# Mutating a nanobody against a DivIVA domain-containing protein

The target is a DivIVA domain-containing protein from Actinomycetes: MSTGEDLATRKIPRSSTGYDRVEVDAFLARAAANLDGRGAMTSTEVRNTRFSTTSGLLGRGYQVQAVDALLDDLEQELRFRGR

The starting nanobody, numbered sequentially along its chain: QVQLVESGGGLVQAGGSLRLSCAASRRPRGGYTMAWFRQAPGKEREFVAKIDDSGSSTTYGDSVKGRFTISRDNAEYLVYLQMDSLKPEDTAVYYCAADYGGDGSTRPEDYDYWGQGTQVTVSS

Structure prediction before any mutation:
């Protein structure tokens, strides 16, 4: 990924259990703004981010492999930019 | 992405013991159940043991109860399988697996991340 829009428009597979979608969406919205602007988000911050997981009947989350891959790409992009 | 890496497999005589380890490549981003599965040639993966995120609840397959013990060290992102009183029937590739957000079932399809496996061979 190379822009905040690339990140913000990325489709993430859903799962019956997985990372809380509200928490992931909020993080990705902040990350997108920081990629295109002068934001302070760092690769270390991305590496250390944690999310609550959803369970069973309460709702569905994002597939964990997809979120982890996306955040790995974001971390790598930030490192490439020296952040 | 989390990568799981098993170690500790090898050749052992019947009646012997082995301790398998499963290491995560990085700090997980959420809570997870860990399990061991095994697969002998020509057979489907068989549930061996699972342990919940806190380490307080464990479940074992009927064929290994009383002989195998699963444990975890969450500070080091490690899970262990102590295998005692090994039998030739325990010969298989052993896989560790992680299920984020679930309580973990005995079904392989419920697990999100898998190791590549470690061979355990029990000779008579």
């Amino acid at each position: 990924m190379s822009t905040g829009e690339d990140l913000a428009t990325r489709k993430i597979p859903r799962s019956s259990t997985g990372y809380d979608r509200v928490e992931v969406d909020a993080f990705l919205a902040r990350a997108a703004a920081n990629l295109d602007g002068r934001g302070a988000m760092t690769s270390t911050e991305v590496r250390n981010t944690r999310f609550s997981t959803t369970s069973g009947l309460l709702g569905r989350g994002y597939q964990v492999q997809a979120v982890d891959a996306l955040l790995d790409d974001l971390e790598q992009e930030l490192r490439f930019r020296g952040r | 992405q989390v990568q799981l890496v098993e170690s500790g497999g090898g050749l052992v005589q019947a009646g012997g013991s082995l301790r398998l380890s499963c290491a995560a490549s990085r700090r997980p981003r959420g809570g997870y159940t860990m399990a061991w599965f095994r697969q002998a040639p020509g057979k489907e993966r068989e549930f061996v043991a699972k342990i919940d995120d806190s380490g307080s609840s464990t479940t074992y397959g009927d064929s290994v109860k009383g002989r195998f013990t699963i444990s975890r060290d969450n500070a080091e992102y490690l899970v262990y399988l102590q295998m005692d009183s090994l039998k030739p029937e325990d010969t298989a590739v052993y896989y560790c697996a992680a299920d984020y957000g679930g309580d973990g079932s005995t079904r392989p399809e419920d697990y999100d991340y898998w190791g590549q496996g470690t061979q355990v061979t029990v000779s008579s």

All structures and effects on binding described here are computed predictions, not measurements.

## Step 1: Y100L and G101E

Problem: How do Y100L and G101E in CDR3 affect the starting nanobody, our first reference?

Solution: They are predicted to weaken binding. Y100 rests against target V64, and G101 grazes target T17 and T53. The variant has no reliable pose, so losing the ring cannot be separated from adding the charge.

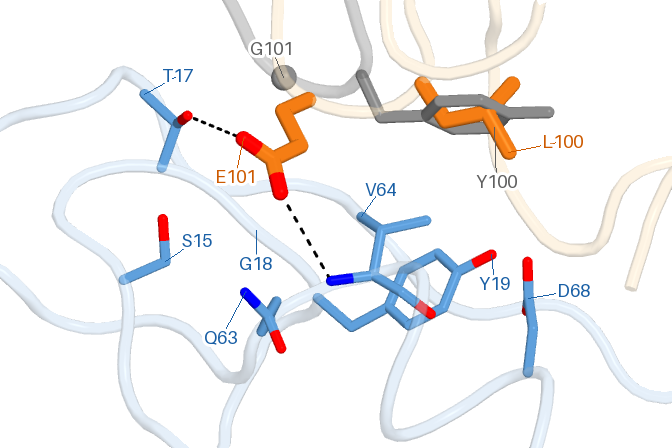
Y100L and G101E near target T17, Y19 and V64, with old side chains gray, new ones orange and target residues blue. These views use one predicted model apiece and draw its polar contacts as dashes; the description keeps to bonds found in a majority of the models.

## Step 2: G30N

Problem: What does G30N do in CDR1?

Solution: Binding is predicted to weaken. G30 lightly touches target Y19, R50, F51 and T53. With asparagine the nanobody cannot be confidently placed, perhaps because space there is limited.

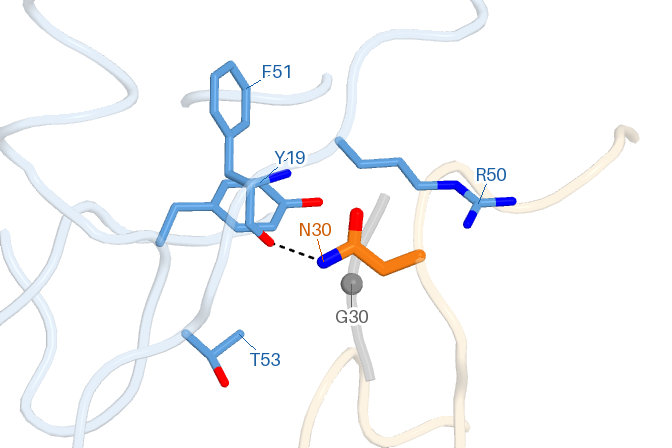
G30N beside target Y19, R50, F51 and T53.

## Step 3: R29F and G101N

Problem: What happens when R29F in CDR1 accompanies G101N?

Solution: The pair is predicted to weaken binding. R29 packs against target Y19 and L71 and forms salt bridges with target D68 and D72. Phenylalanine cannot supply that charge, though G101N may contribute too, and no dependable pose emerges.

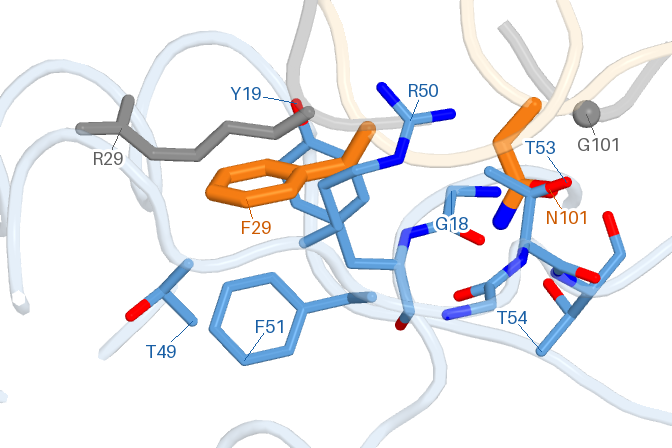
R29F and G101N, overlaid on the reference pose, near target Y19, F51 and T53.

## Step 4: D99F

Problem: How does the nanobody fare with D99F in CDR3?

Solution: This mutation is predicted to strengthen binding greatly. D99 has no stable target contact, whereas F99 packs against target T17, and neighboring binder Y100 gains a backbone hydrogen bond with target G18. The ring plausibly settles CDR3 against this target loop. The variant becomes the reference.

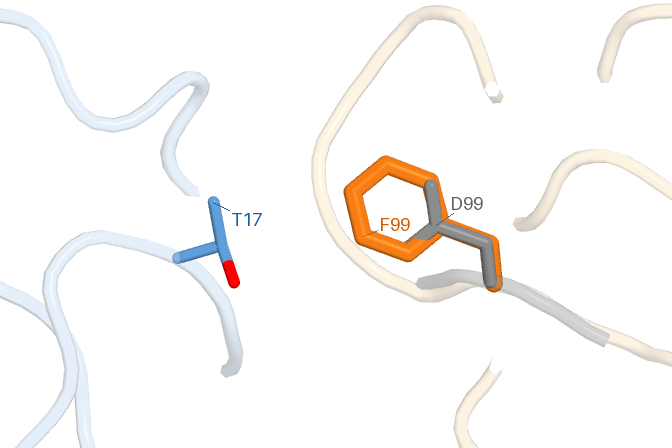
D99F beside target T17.

## Step 5: G30D

Problem: What follows from placing an acid in CDR1 with G30D?

Solution: Predicted binding weakens sharply. The glycine skims target Y19 and F51, while aspartate leaves no credible pose. As with asparagine, a larger polar group may fit poorly beside these aromatic residues.

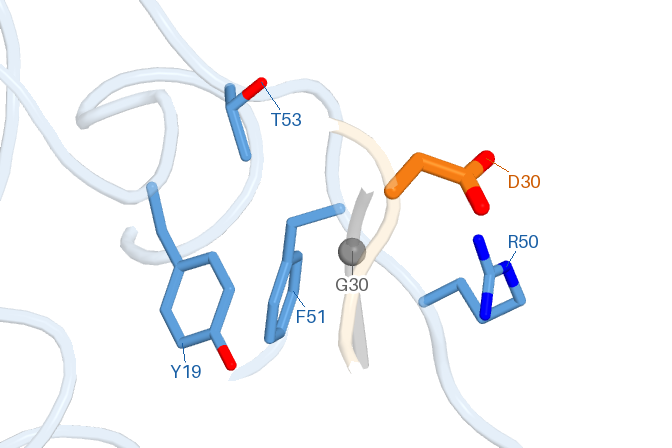
G30D, overlaid on the reference pose, near target Y19, R50, F51 and T53.

## Step 6: R26G and G101R

Problem: What if R26G removes an arginine from CDR1 while G101R adds one to CDR3?

Solution: Together they are predicted to weaken binding greatly. R26 hydrogen-bonds to the target's R47 backbone and pairs with its D72 and E75. Glycine cannot make those side-chain contacts, and R101 may crowd the target loops. Without a reliable pose, the cause stays open.

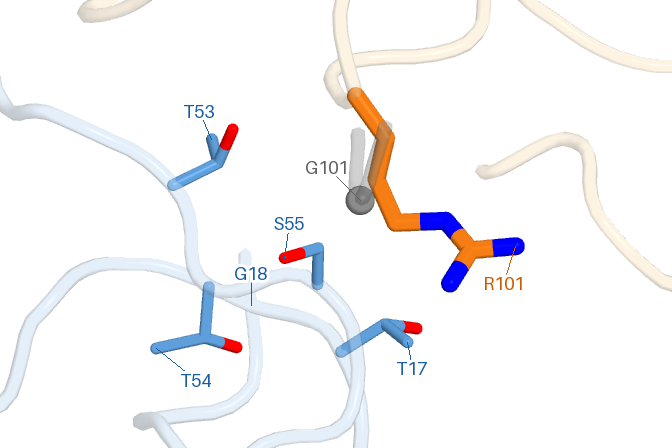
G101R near target T17, G18 and T53 to S55.

## Step 7: P28D and Y113A

Problem: How do P28D in CDR1 and Y113A in CDR3 change things?

Solution: Much weaker binding is predicted. P28's backbone bonds to target R50, while Y113 lies against target V64 and Q65 and hydrogen-bonds to target D68. The variant cannot be placed with confidence, possibly for want of proline's rigidity, tyrosine's contacts or both.

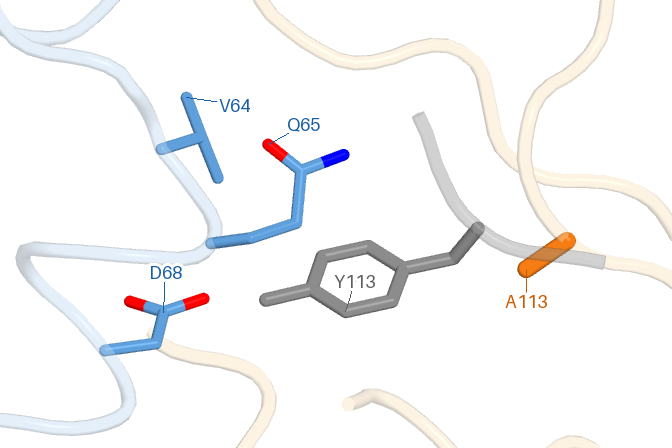
Y113A beside target V64, Q65 and D68.

## Step 8: G31P and D112H

Problem: What comes of combining G31P in CDR1 with D112H in CDR3?

Solution: The combination is predicted to strengthen binding greatly. P31 packs against target T53, which glycine only brushes. H112 keeps aspartate's contacts with target V64 and Q65 and adds hydrogen bonds to target T17, although binder Y100 loses its bond to target G18. Either mutation could drive the gain, and both enter the reference.

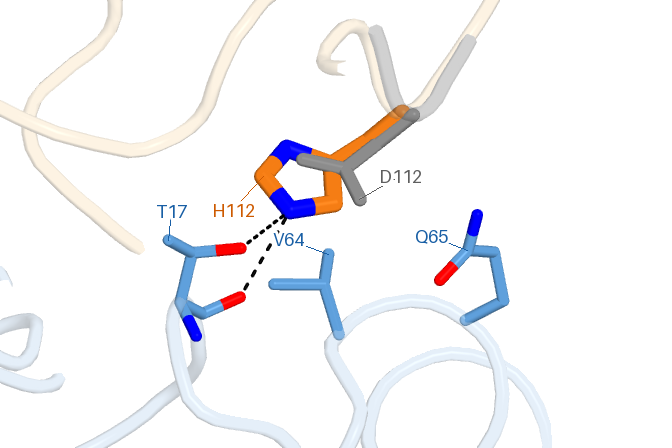
D112H among target T17, V64 and Q65.

## Step 9: R29F and F99S

Problem: What is the effect of R29F with F99S?

Solution: Binding is predicted to weaken substantially. The mutations remove the charge that pairs with target D68 and D72 and the ring that meets target T17. Both losses may matter, but no trustworthy pose is available.

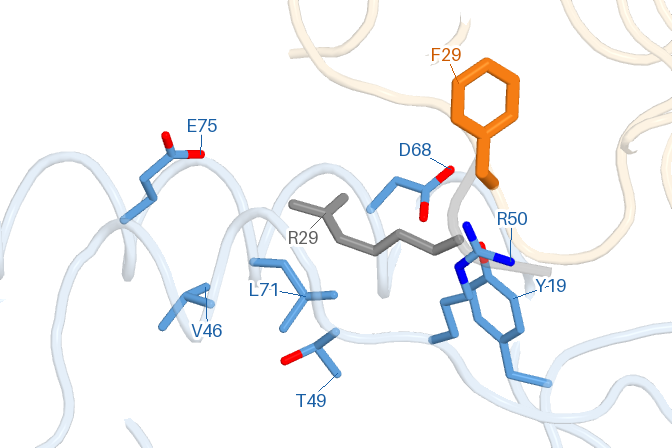
R29F near target Y19, D68 and L71.

## Step 10: R27W and P31W

Problem: How does CDR1 respond to two tryptophans, R27W and P31W?

Solution: They are predicted to weaken binding greatly. R27 packs against target R50 despite their like charges, but W27 finds no lasting contact. Binder position 31 switches from target T53 to R50, and the backbone bonds from P28 and R29 to target R50 and F51 disappear, suggesting that the bulk displaces CDR1.

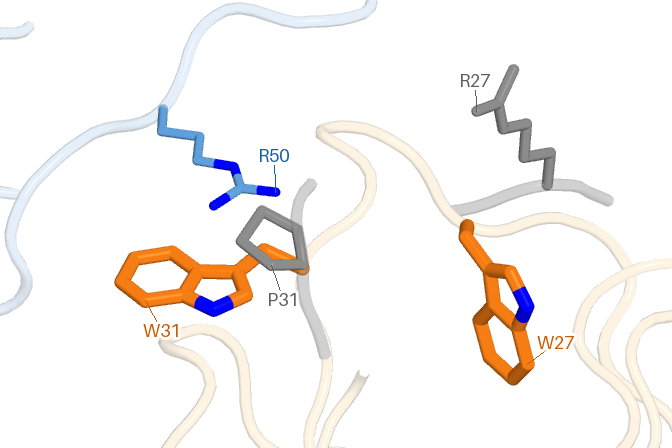
R27W and P31W near target R50, with the reference overlaid on the new pose.

## Step 11: R29Y

Problem: What does R29Y do on its own?

Solution: It is predicted to weaken binding severely. Tyrosine retains packing against target Y19 and L71 and hydrogen-bonds to target D72, but cannot form arginine's salt bridges. Binder R26 also loses its bridge to target E75. A neutral ring seems a poor match for this partly acidic site.

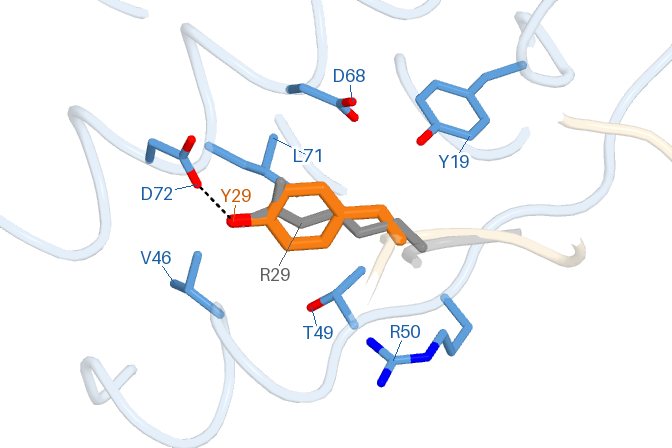
R29Y among target Y19, D68, L71 and D72.

## Step 12: G30A and Y100I

Problem: Where do two aliphatic replacements, G30A and Y100I, lead?

Solution: They are predicted to strengthen binding. Local contacts hardly explain it: A30 still only grazes the target, and I100 meets target Y19 and V64 as tyrosine does. However, binder R29 trades its bond to the target's D68 backbone for bonds to the V46 and T49 backbones and packing against F51, while binder R26 loses its salt bridges. CDR1 may therefore sit differently. Both mutations join the reference.

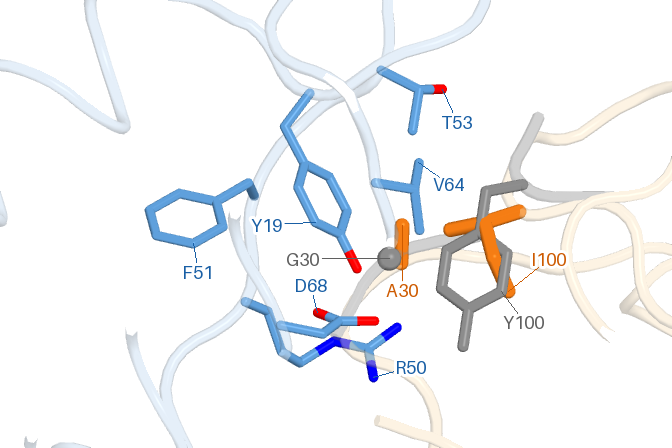
G30A and Y100I near target Y19, F51 and V64.

## Step 13: R27G and Y113F

Problem: What results from trimming two side chains with R27G and Y113F?

Solution: Predicted binding weakens. G27 gives up the packing against target R50. F113 still lies against target V64 and Q65 but lacks the hydroxyl that bonds to target D68. Either loss could be responsible.

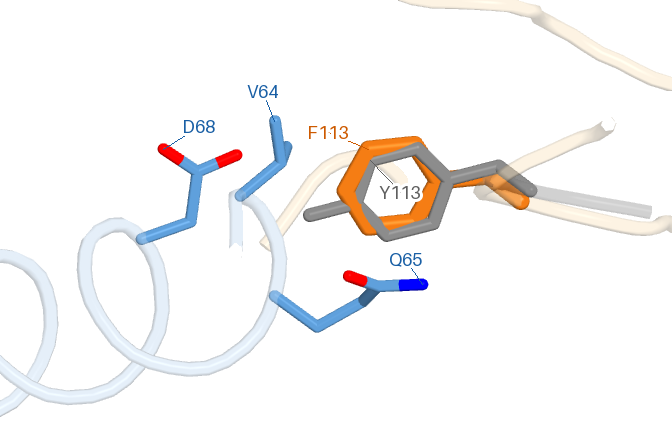
Y113F beside target V64, Q65 and D68.

## Step 14: I100S

Problem: How does I100S compare with the reference?

Solution: It is predicted to weaken binding greatly. Serine still reaches target V64 but loses target Y19, and binder R29 loses its bond to target T49. Position 100 appears to need enough nonpolar bulk to span the target's valine and tyrosine.

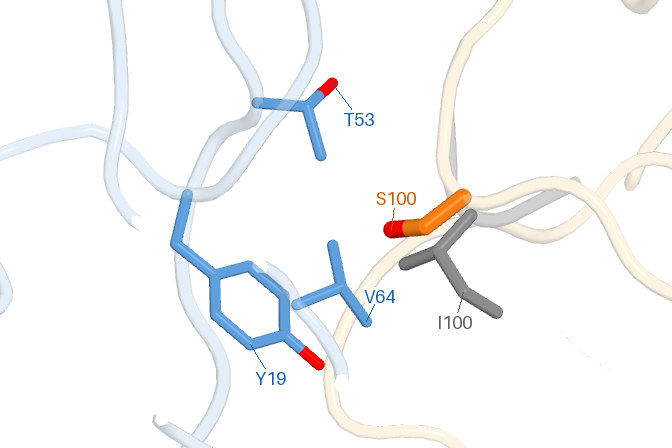
I100S near target Y19, T53 and V64.

## Step 15: P28E

Problem: What difference does P28E make?

Solution: A large weakening of binding is predicted. Glutamate keeps the backbone bond to target R50 but brings negative charge close to target D68. Repulsion, perhaps with a more flexible loop, is a likely explanation.

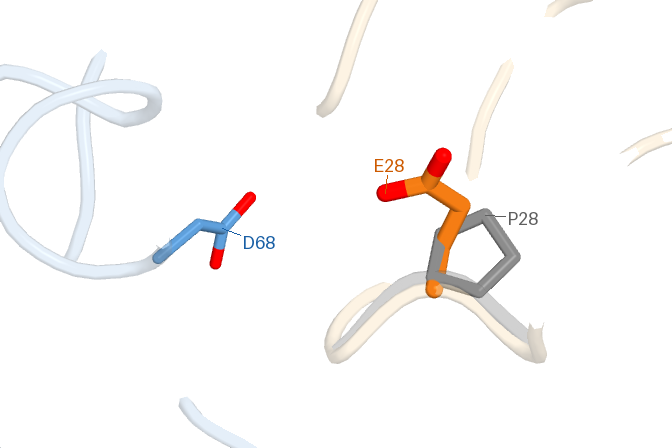
P28E beside target D68.

## Step 16: R29Q and Y113A

Problem: How does the pairing of R29Q and Y113A fare?

Solution: It is predicted to weaken binding sharply. R29 and Y113 both engage target D68, through a salt bridge and a hydrogen bond respectively. Glutamine lacks the charge and alanine the phenol ring, which may explain why no convincing pose forms.

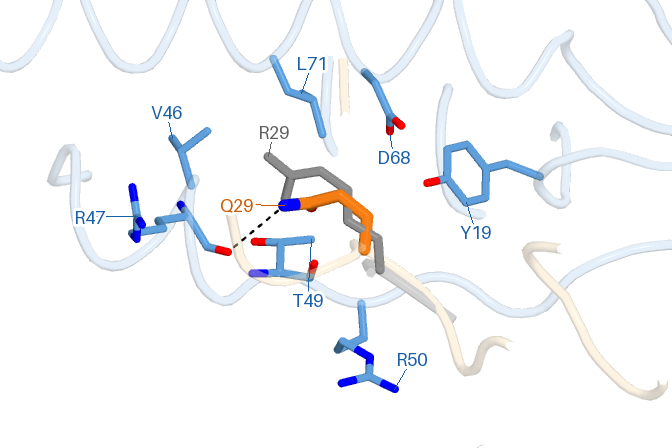
R29Q near target Y19, V46, T49 and D68.

## Step 17: A30G and H112Y

Problem: What happens when A30G restores glycine alongside H112Y?

Solution: Binding is predicted to weaken greatly. Y112 keeps contact with target V64 and Q65 but loses histidine's hydrogen bonds to target T17. G30 gains a backbone bond to target R50 as binder P28 loses its own. The missing threonine bonds may matter, but neither mutation is tested alone.

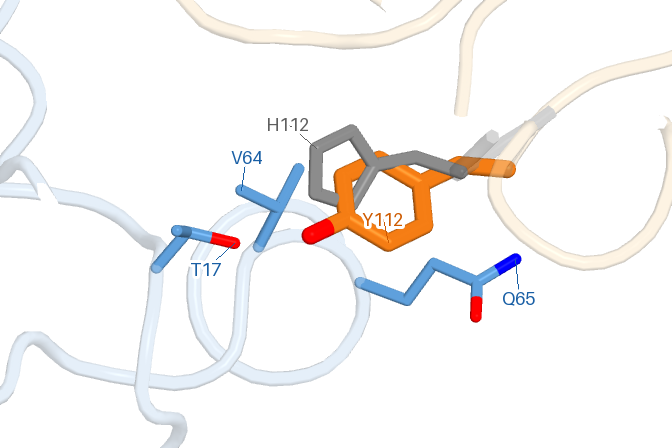
H112Y among target T17, V64 and Q65.

## Step 18: R29S

Problem: What does shortening the side chain with R29S do?

Solution: The mutation is predicted to weaken binding. Serine keeps contact with target Y19 and the target's T49 and F51 backbones, but loses the D68 salt bridge and L71 packing. The penalty is smaller than with tyrosine, perhaps because serine fits more easily and binder R26 regains a bridge to target D72.

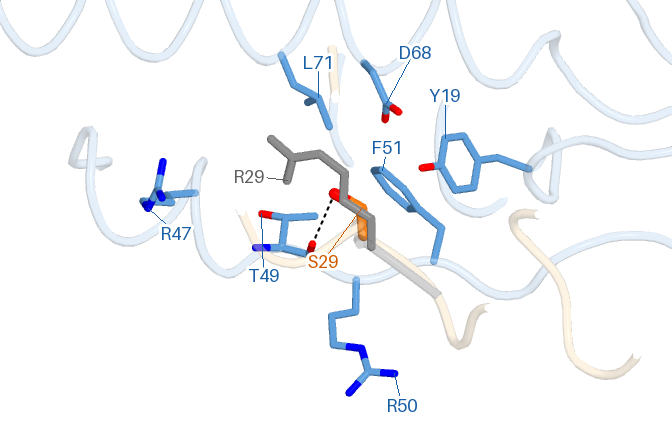
R29S near target Y19, T49, F51, D68 and L71.

## What this target wants from a binder

The best design carries G30A, G31P, D99F, Y100I and D112H, and is predicted to bind far more strongly than the start, with a confidently modelled interface.

Its sequence: QVQLVESGGGLVQAGGSLRLSCAASRRPRAPYTMAWFRQAPGKEREFVAKIDDSGSSTTYGDSVKGRFTISRDNAEYLVYLQMDSLKPEDTAVYYCAAFIGGDGSTRPEDYHYWGQGTQVTVSS

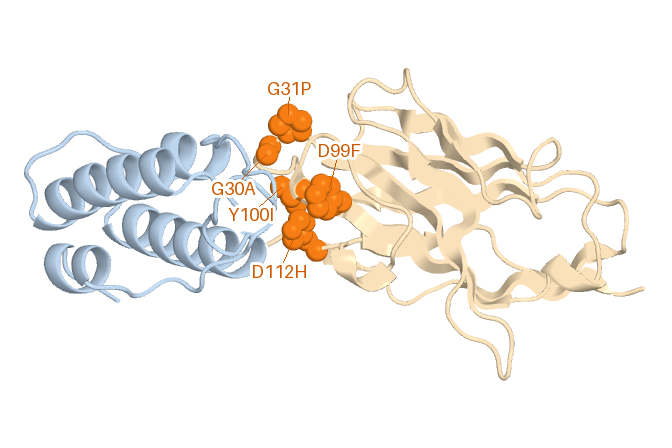
The final complex, with the target pale blue, the binder pale orange and side chains that differ from the start as orange spheres.

In CDR1, the predictions favor arginine at 29, which combines packing against target Y19, F51 and L71 with hydrogen bonds to the target backbone and a salt bridge to target D68. Around it, they favor a small residue at 30 and proline at 28. Support for arginines at 26 and 27 and proline at 31 comes only from paired mutations.

In CDR3, they favor hydrophobic side chains: phenylalanine at 99 against target T17, and isoleucine at 100 across target Y19 and V64. Paired mutations also point to rings that both pack and hydrogen-bond, with H112 reaching target T17 and Y113 reaching target D68.

The predictions argue against replacing binder R29, placing acids at 28 or larger polar residues at 30, shrinking 100 to serine, or loading 27 and 31 with tryptophan together. No variant replacing binder G101 is favored either, although each carries a second mutation.